Mutating a minibinder against a formyltransferase family protein

The binder covers an exposed strand of a formyltransferase family protein from Gammaproteobacteria, along with the neighboring hydrophobic surface and the helices and loops around it. The binder's first helix lies across this surface, and its third strand pairs with the target's strand. All structures and effects on binding come from computer modelling, with nothing measured.

Target sequence: STELTAPGYRSQVAIMVSKADHCLNDLLYRQRIGQLPMDVVAVISNHPDLEPLARWHGIPYHPFPLDPNDKPAQEARVWQVLEESGAELVILARYMQVLSPELCRRLDGWAINIHHSLLPGFKGAKPYH

Starting binder: QRRKFSRRTLRSLLRAAFQIARLFVGAGRVTVVKTDNSWIVTMRSGGDDDDDDDYEVTLFFRFDDDDDEDEEEIIEELLEEFLQ

Predicted starting complex, target first:
């Protein structure tokens, strides 16, 4: 078979963001022009701000604002989207909420956390543990 | 329980993850921590004059308890490929 080096499979990716648009914009652009081997199947956010960007690319946008009295329900909606979209990899792209230990356990494997930092480690947003 | 990936799917996911990380950090410092069931790969940009451009990307890969020396072998191969 000629397929030993074939790129055919495209990872099914969900992106979680807050208000900062640079990482989302870069990821969606790179997917659109074929530079990344992924299909973005959902964008999830705790803010409504980036819906126009996702809509422009034709990607479903799920705004789930955090209510401190309703955090488990908000995270259940996040998990439901991840399951229903078929996401295989989750990118936390400047997502500024701390995920509960339970959601971290359910993500259980395959996550990428992108944030700005001047110091090593998890300064700022800490999406795991 | 998370879906088990074929070897081909796993390679594609790892390549995508590393390509995404390189997009934001470029050639930077890499730290790897391996535990019983997981790999944590932290990549940090070298930075330049603009502190706001310093990114840190953390890749977290966890394996099912029922597996998976094969998955770890693939990660090691791809990590070596990307660090060269």
């Amino acid at each position: 078979s000629t397929e030993l080096t074939a790129p055919g499979y495209r990872s099914q990716v969900a992106i979680m963001v807050s208000k900062a648009d640079h990482c989302l914009n870069d990821l969606l652009y790179r997917q659109r022009i074929g530079q990344l081997p992924m299909d973005v199947v959902a964008v999830i956010s705790n803010h409504p701000d980036l819906e126009p960007l996702a809509r422009w690319h034709g990607i479903p946008y799920h705004p789930f604002p955090l209510d401190p009295n309703d955090k488990p329900a908000q995270e259940a909606r996040v998990w439901q989207v991840l399951e229903e979209s078929g996401a295989e990899l989750v990118i936390l792209a400047r997502y500024m909420q701390v995920l509960s230990p339970e959601l971290c356990r359910r993500l259980d494997g395959w996550a990428i956390n992108i944030h700005h930092s001047l110091l090593p480690g998890f300064k700022g947003a800490k999406p795991y543990h | 329980q998370r879906r088990k990936f074929s070897r081909r799917t796993l390679r594609s996911l790892l390549r995508a993850a590393f390509q995404i990380a390189r997009l934001f950090v470029g050639a930077g410092r890499v730290t790897v921590v391996k535990t019983d069931n997981s790999w944590i790969v932290t990549m940090r940009s070298g930075g330049d004059d603009d502190d706001d451009d310093d990114y840190e990307v953390t890749l977290f890969f966890r394996f099912d308890d029922d597996d998976d020396e094969d998955e770890e072998e693939i990660i090691e191969e791809l990590l070596e490929e990307f660090l060269q």

Each variant is made from the best design so far and compared with it. Mutations are always in the binder.

What does R8H+T58I do, given that helix residue R8 only grazes target Y9 and strand residue T58 pairs its backbone with target N113? The variant is predicted to be strongly deleterious and is dropped. H8 brushes target A6 and I58 keeps the pairing, but binder F60 loses its backbone bond to target A111, and binder F5 leaves target E88. Disturbed strand pairing may contribute, though neither mutation can be blamed individually.

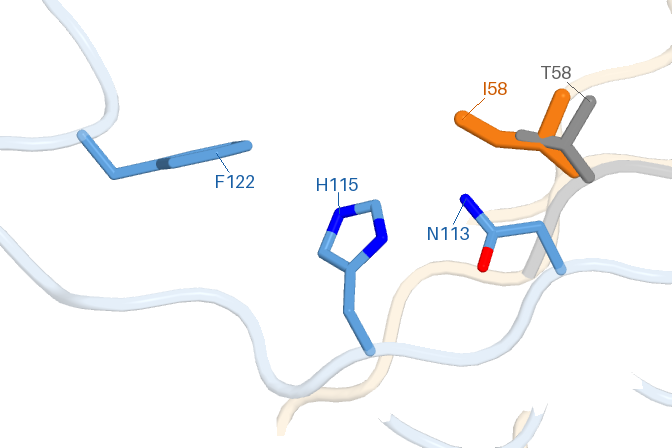
T58I beside target N113, H115 and F122, with the old side chain gray, the new one orange and target residues blue. Throughout, dashed lines are the polar contacts of just the one model drawn; the text counts only contacts that most of the models share.

Helix residue S12 rests against target Y9 and makes a backbone hydrogen bond with target S11. How does S12A fare? It is predicted to be neutral and is not kept. Alanine retains the Y9 contact without the hydrogen bond, which suggests that bond is dispensable.

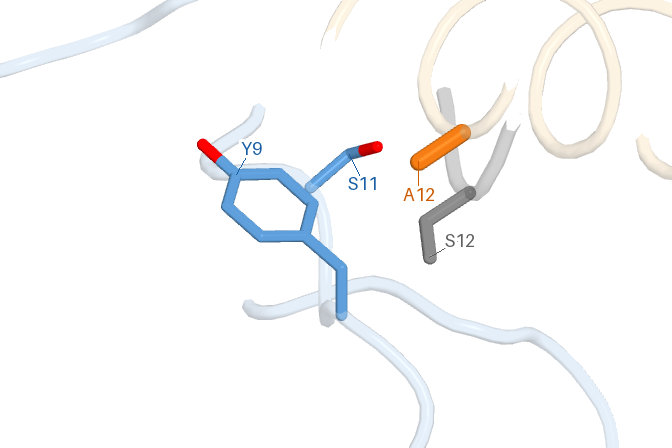
S12A with target Y9 and S11.

Loop residue R2 touches target W110 and hydrogen-bonds to the backbone of target D108, while helix residue L23 lies against target R30. What follows from R2F+L23Q? The pair is predicted to be neutral and is set aside. F2 meets target W79 and W110, and Q23 makes a backbone hydrogen bond with R30. The binder settles differently, gaining contact with target L89 but leaving target Y9, so gains and losses may cancel.

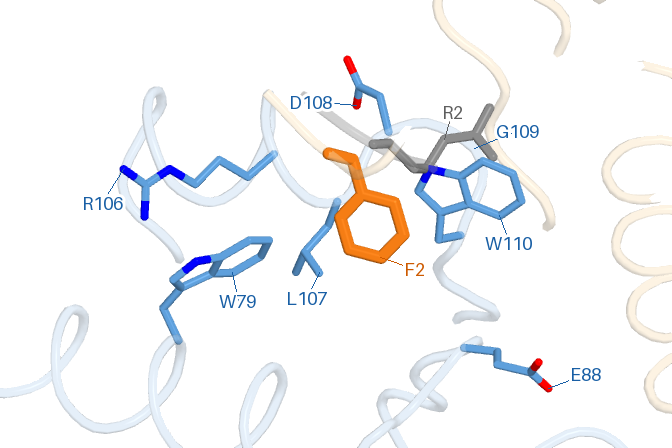
R2F near target W79, D108 and W110.

In the binder's strand, E56 hydrogen-bonds to target H115, and R62 forms a salt bridge with target D108 and backbone bonds with target G109 and W110. What is the effect of E56D+R62Q? Predicted to be deleterious, this variant is discarded. D56 keeps its backbone pairing with H115 but moves its other hydrogen bond to target S117, while Q62 only skims D108 and G109. Losing the anchor at 62 is a plausible cause, although the mutations are not separated.

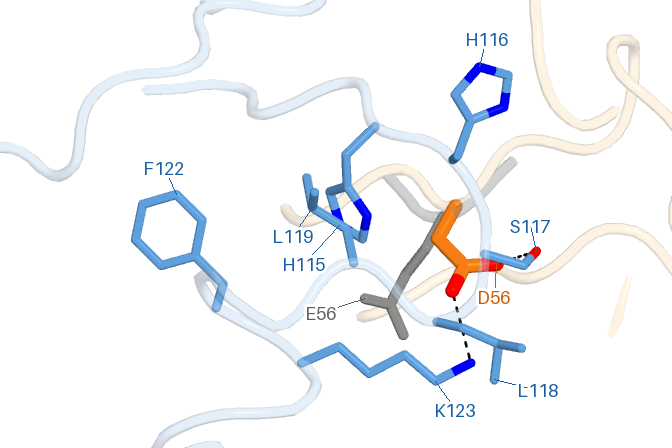
E56D near target H115, H116 and S117.

How does the binder respond to Y55E, at a strand tyrosine that hydrogen-bonds to target H22 and lies against target C23, I114 and H116? The mutation is predicted to be neutral and is not adopted. Glutamate makes only faint contacts, but binder D54, E56 and F63 gain contacts with target H116, S117 and W110, respectively, which may compensate.

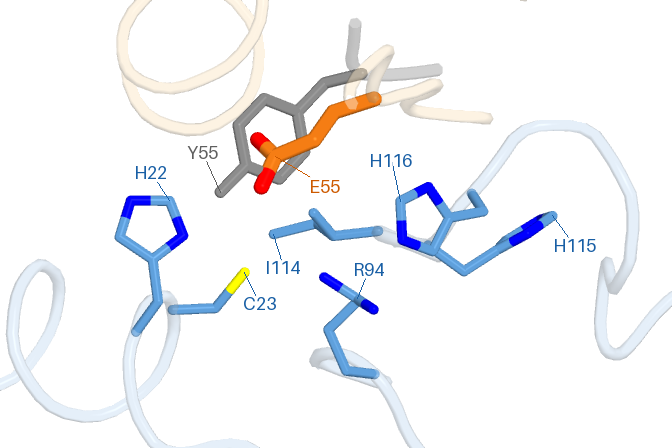
Y55E among target H22, C23, I114 and H116.

What about R8Q, at the helix arginine that grazes target Y9? It is predicted to be neutral, so R8 stays. Glutamine just brushes target A6, as expected of a peripheral position. This hints that T58I drove the earlier loss, but histidine at 8 has not been tested alone.

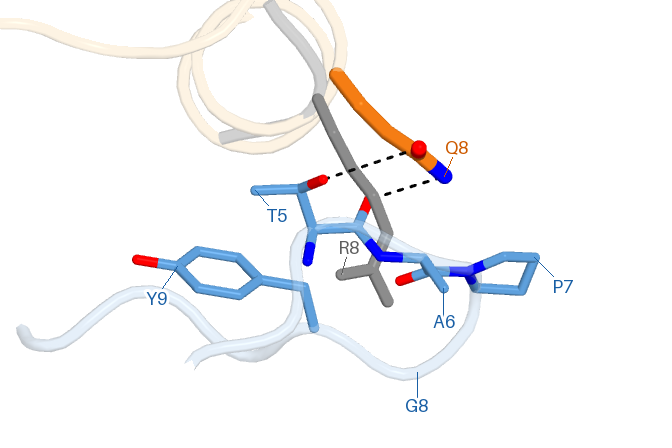
R8Q near target A6 and Y9.

Helix residue L14 contacts target W110, and strand residue F60 touches target G109 and Y128 while pairing with target A111. What comes of L14A+F60Y? The combination is predicted to be beneficial and becomes the best design so far. A14 still reaches W110, and Y60 keeps the pairing while lying against A111 and Y128. Binder R3 also gains a salt bridge with target E88. Less bulk beside the tryptophan may ease the fit, or the tyrosine, with its polar hydroxyl, may suit the strand edge better; the credit cannot be divided.

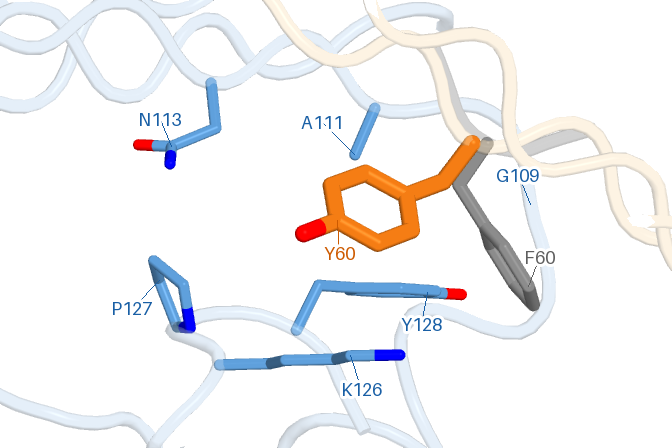
F60Y with target G109, A111 and Y128.

Helix residue L10 also sits against target W110. What happens with L10F? This mutation is predicted to be deleterious, and leucine is retained. F10 contacts W110, and binder F5 moves there from target E88, while binder A14 loses touch with W110 and binder R3 loses its salt bridge. The larger ring probably crowds the space around the tryptophan.

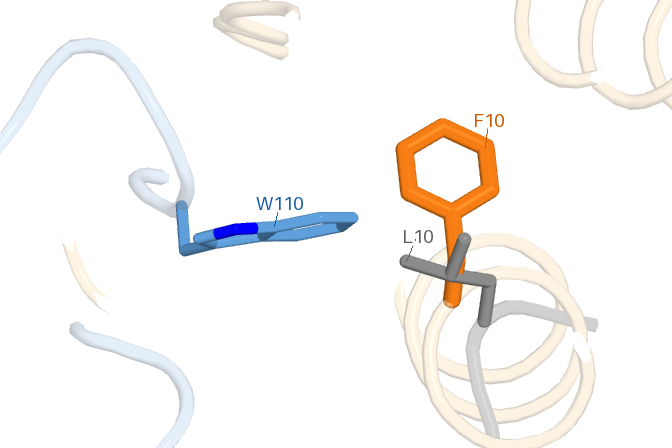
L10F beside target W110.

From the binder's strand, F61 touches the same target W110. How does F61L compare? It is predicted to be beneficial and joins L14A+F60Y in the best design so far. Leucine keeps the contact, and binder Y60 gains a backbone hydrogen bond with W110. A smaller side chain may let the strands pair more closely. The salt bridge from binder R3 disappears here too, so it seems unnecessary.

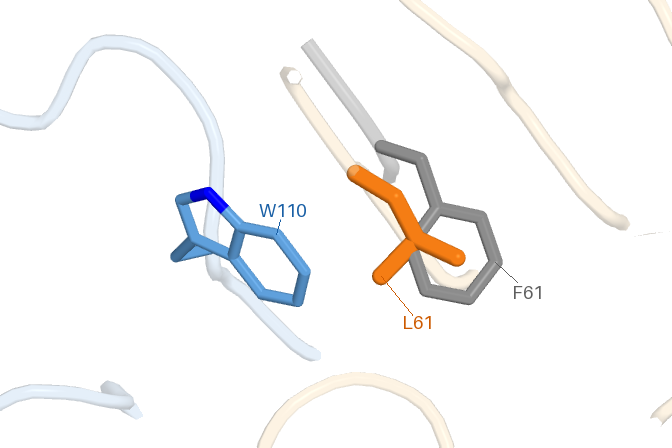
F61L beside target W110.

Loop residue D53 lies against target H116. What does D53E change? The predicted effect is neutral, and the variant is left behind. The longer acid adds a hydrogen bond to H116, but in a loop that bond may gain little over bonding with water.

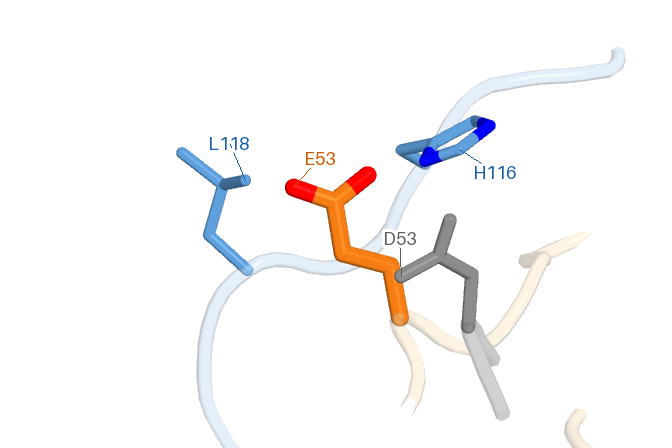
D53E with target H116 and L118.

And what of D53N, which removes the charge from that same neighbor of target H116? It too is predicted to be neutral and is not kept. Asparagine hardly reaches H116, suggesting that neither the charge nor the contact contributes much.

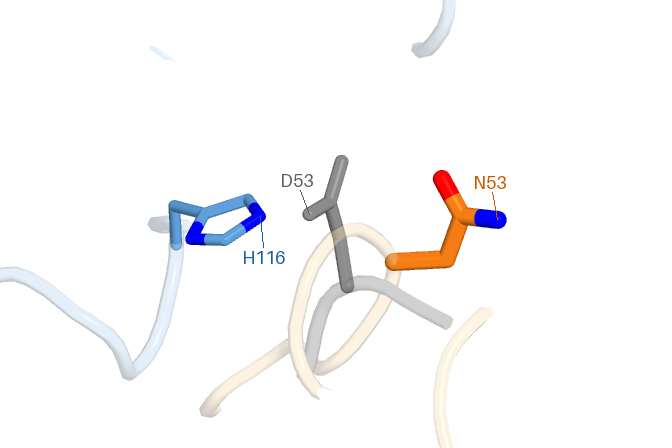
D53N with target H116.

What results from F5H, in the loop where F5 leans on target E88? Histidine is predicted to be neutral, so phenylalanine remains. H5 holds the same contact, and a more polar ring apparently serves equally well beside this acidic residue.

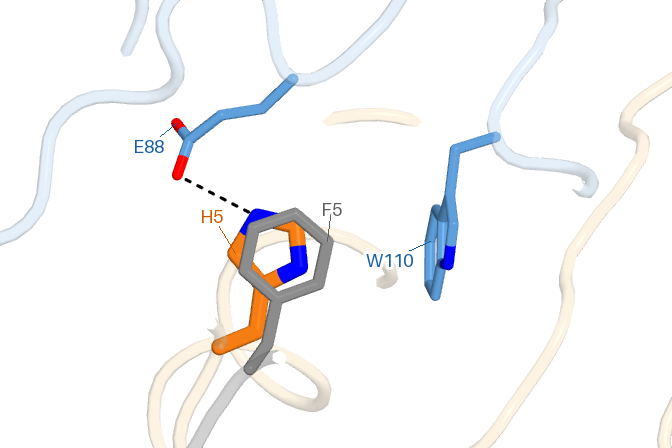
F5H near target E88 and W110.

Helix residue L23 touches target D26 and R30, and strand residue L59 touches target I112. Where does L23M+L59I lead? The variant is predicted to be neutral and goes no further. M23 additionally reaches target L27, whereas I59 leaves I112 and only grazes target A111. These changes may offset each other, or both may matter little.

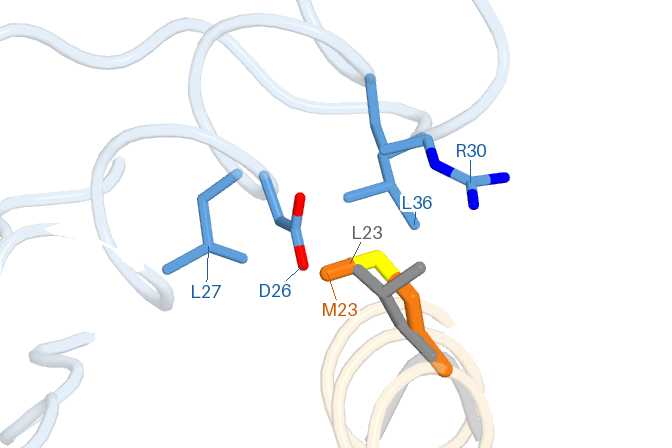
L23M among target D26, L27, R30 and L36.

In the loop before the binder's third strand, D52 has no lasting target contact and D54 pairs its backbone with target S117. What does D52P+D54E do? Together they are predicted to be neutral and are not carried forward. P52 lightly touches target H116 and L118, and E54 preserves the pairing, so the loop seems tolerant.

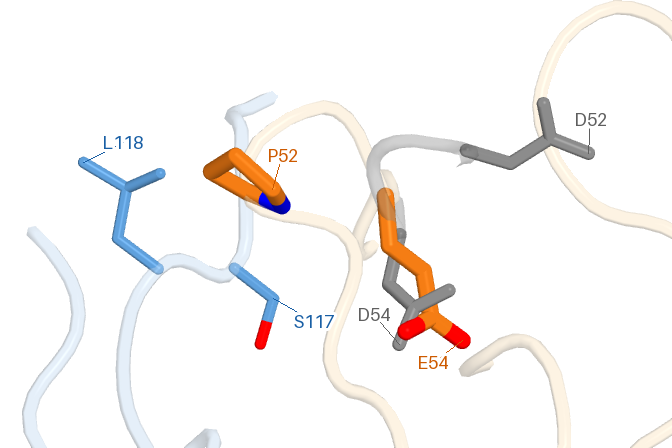
D52P+D54E near target S117 and L118.

Helix residue L13 nestles against target E88, L89 and W110, and strand residue L61 also meets W110. What is the outcome of L13E+L61I? This pair is predicted to be strongly deleterious and is rejected. E13 keeps only W110, I61 makes no consistent contact, and the binder shifts, pulling its T9 from target Y9 and its L10 from W110. A negative charge in a hydrophobic site beside E88 is probably costly, and isoleucine's branching near the backbone may fit poorly. Either or both could be responsible.

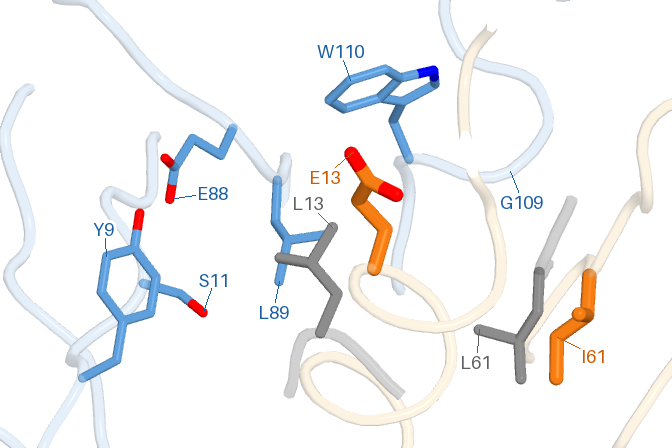
L13E+L61I near target E88, L89 and W110.

What does D54E do by itself, at the loop residue paired with target S117? It is predicted to be neutral, and D54 stays. The backbone bond persists, probably because it does not depend on side-chain length.

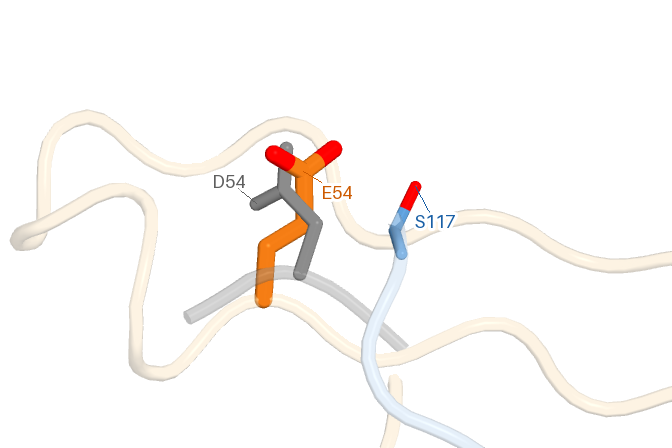
D54E with target S117.

The best design overall carries L14A+F60Y+F61L. It is predicted to be much better than the starting binder, with a confidently modelled interface.

Final binder: QRRKFSRRTLRSLARAAFQIARLFVGAGRVTVVKTDNSWIVTMRSGGDDDDDDDYEVTLYLRFDDDDDEDEEEIIEELLEEFLQ

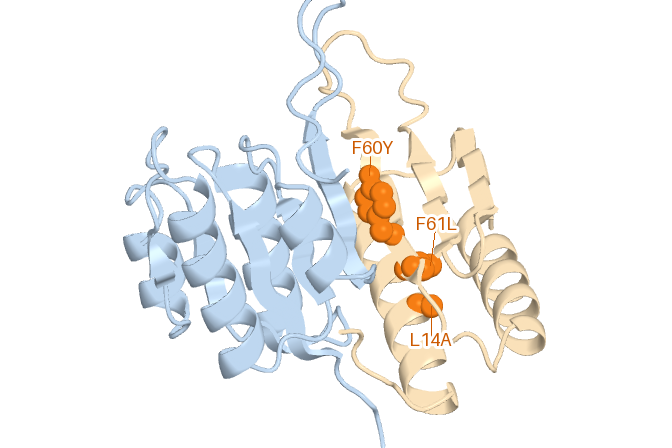
The final complex, with the target pale blue, the binder pale orange and side chains that differ from the start as orange spheres.

Against this target, the predictions favor modest hydrophobic side chains around target W110: leucine over phenylalanine at binder positions 10 and 61, leucine at 13, and alanine at 14, which was tested only alongside tyrosine at 60. Binder A17, I20, F24 and V57 cover the hydrophobic patch that includes target I112 and I114, though they were never varied.

The predictions also favor continuous backbone pairing with the target from W110 to S117, with tyrosine at binder position 60 beside target Y128. Binder T58, E56 and R62, the last forming a salt bridge with target D108, are best retained, although the evidence comes from paired mutations. Binder positions 2, 5, 8, 12, 23, 52 to 55 and 59 accept the changes in the neutral variants without predicted gain. The things to avoid are extra bulk at 10 and, with less certainty about the individual culprits, an acid at 13 and isoleucine at 58 or 61.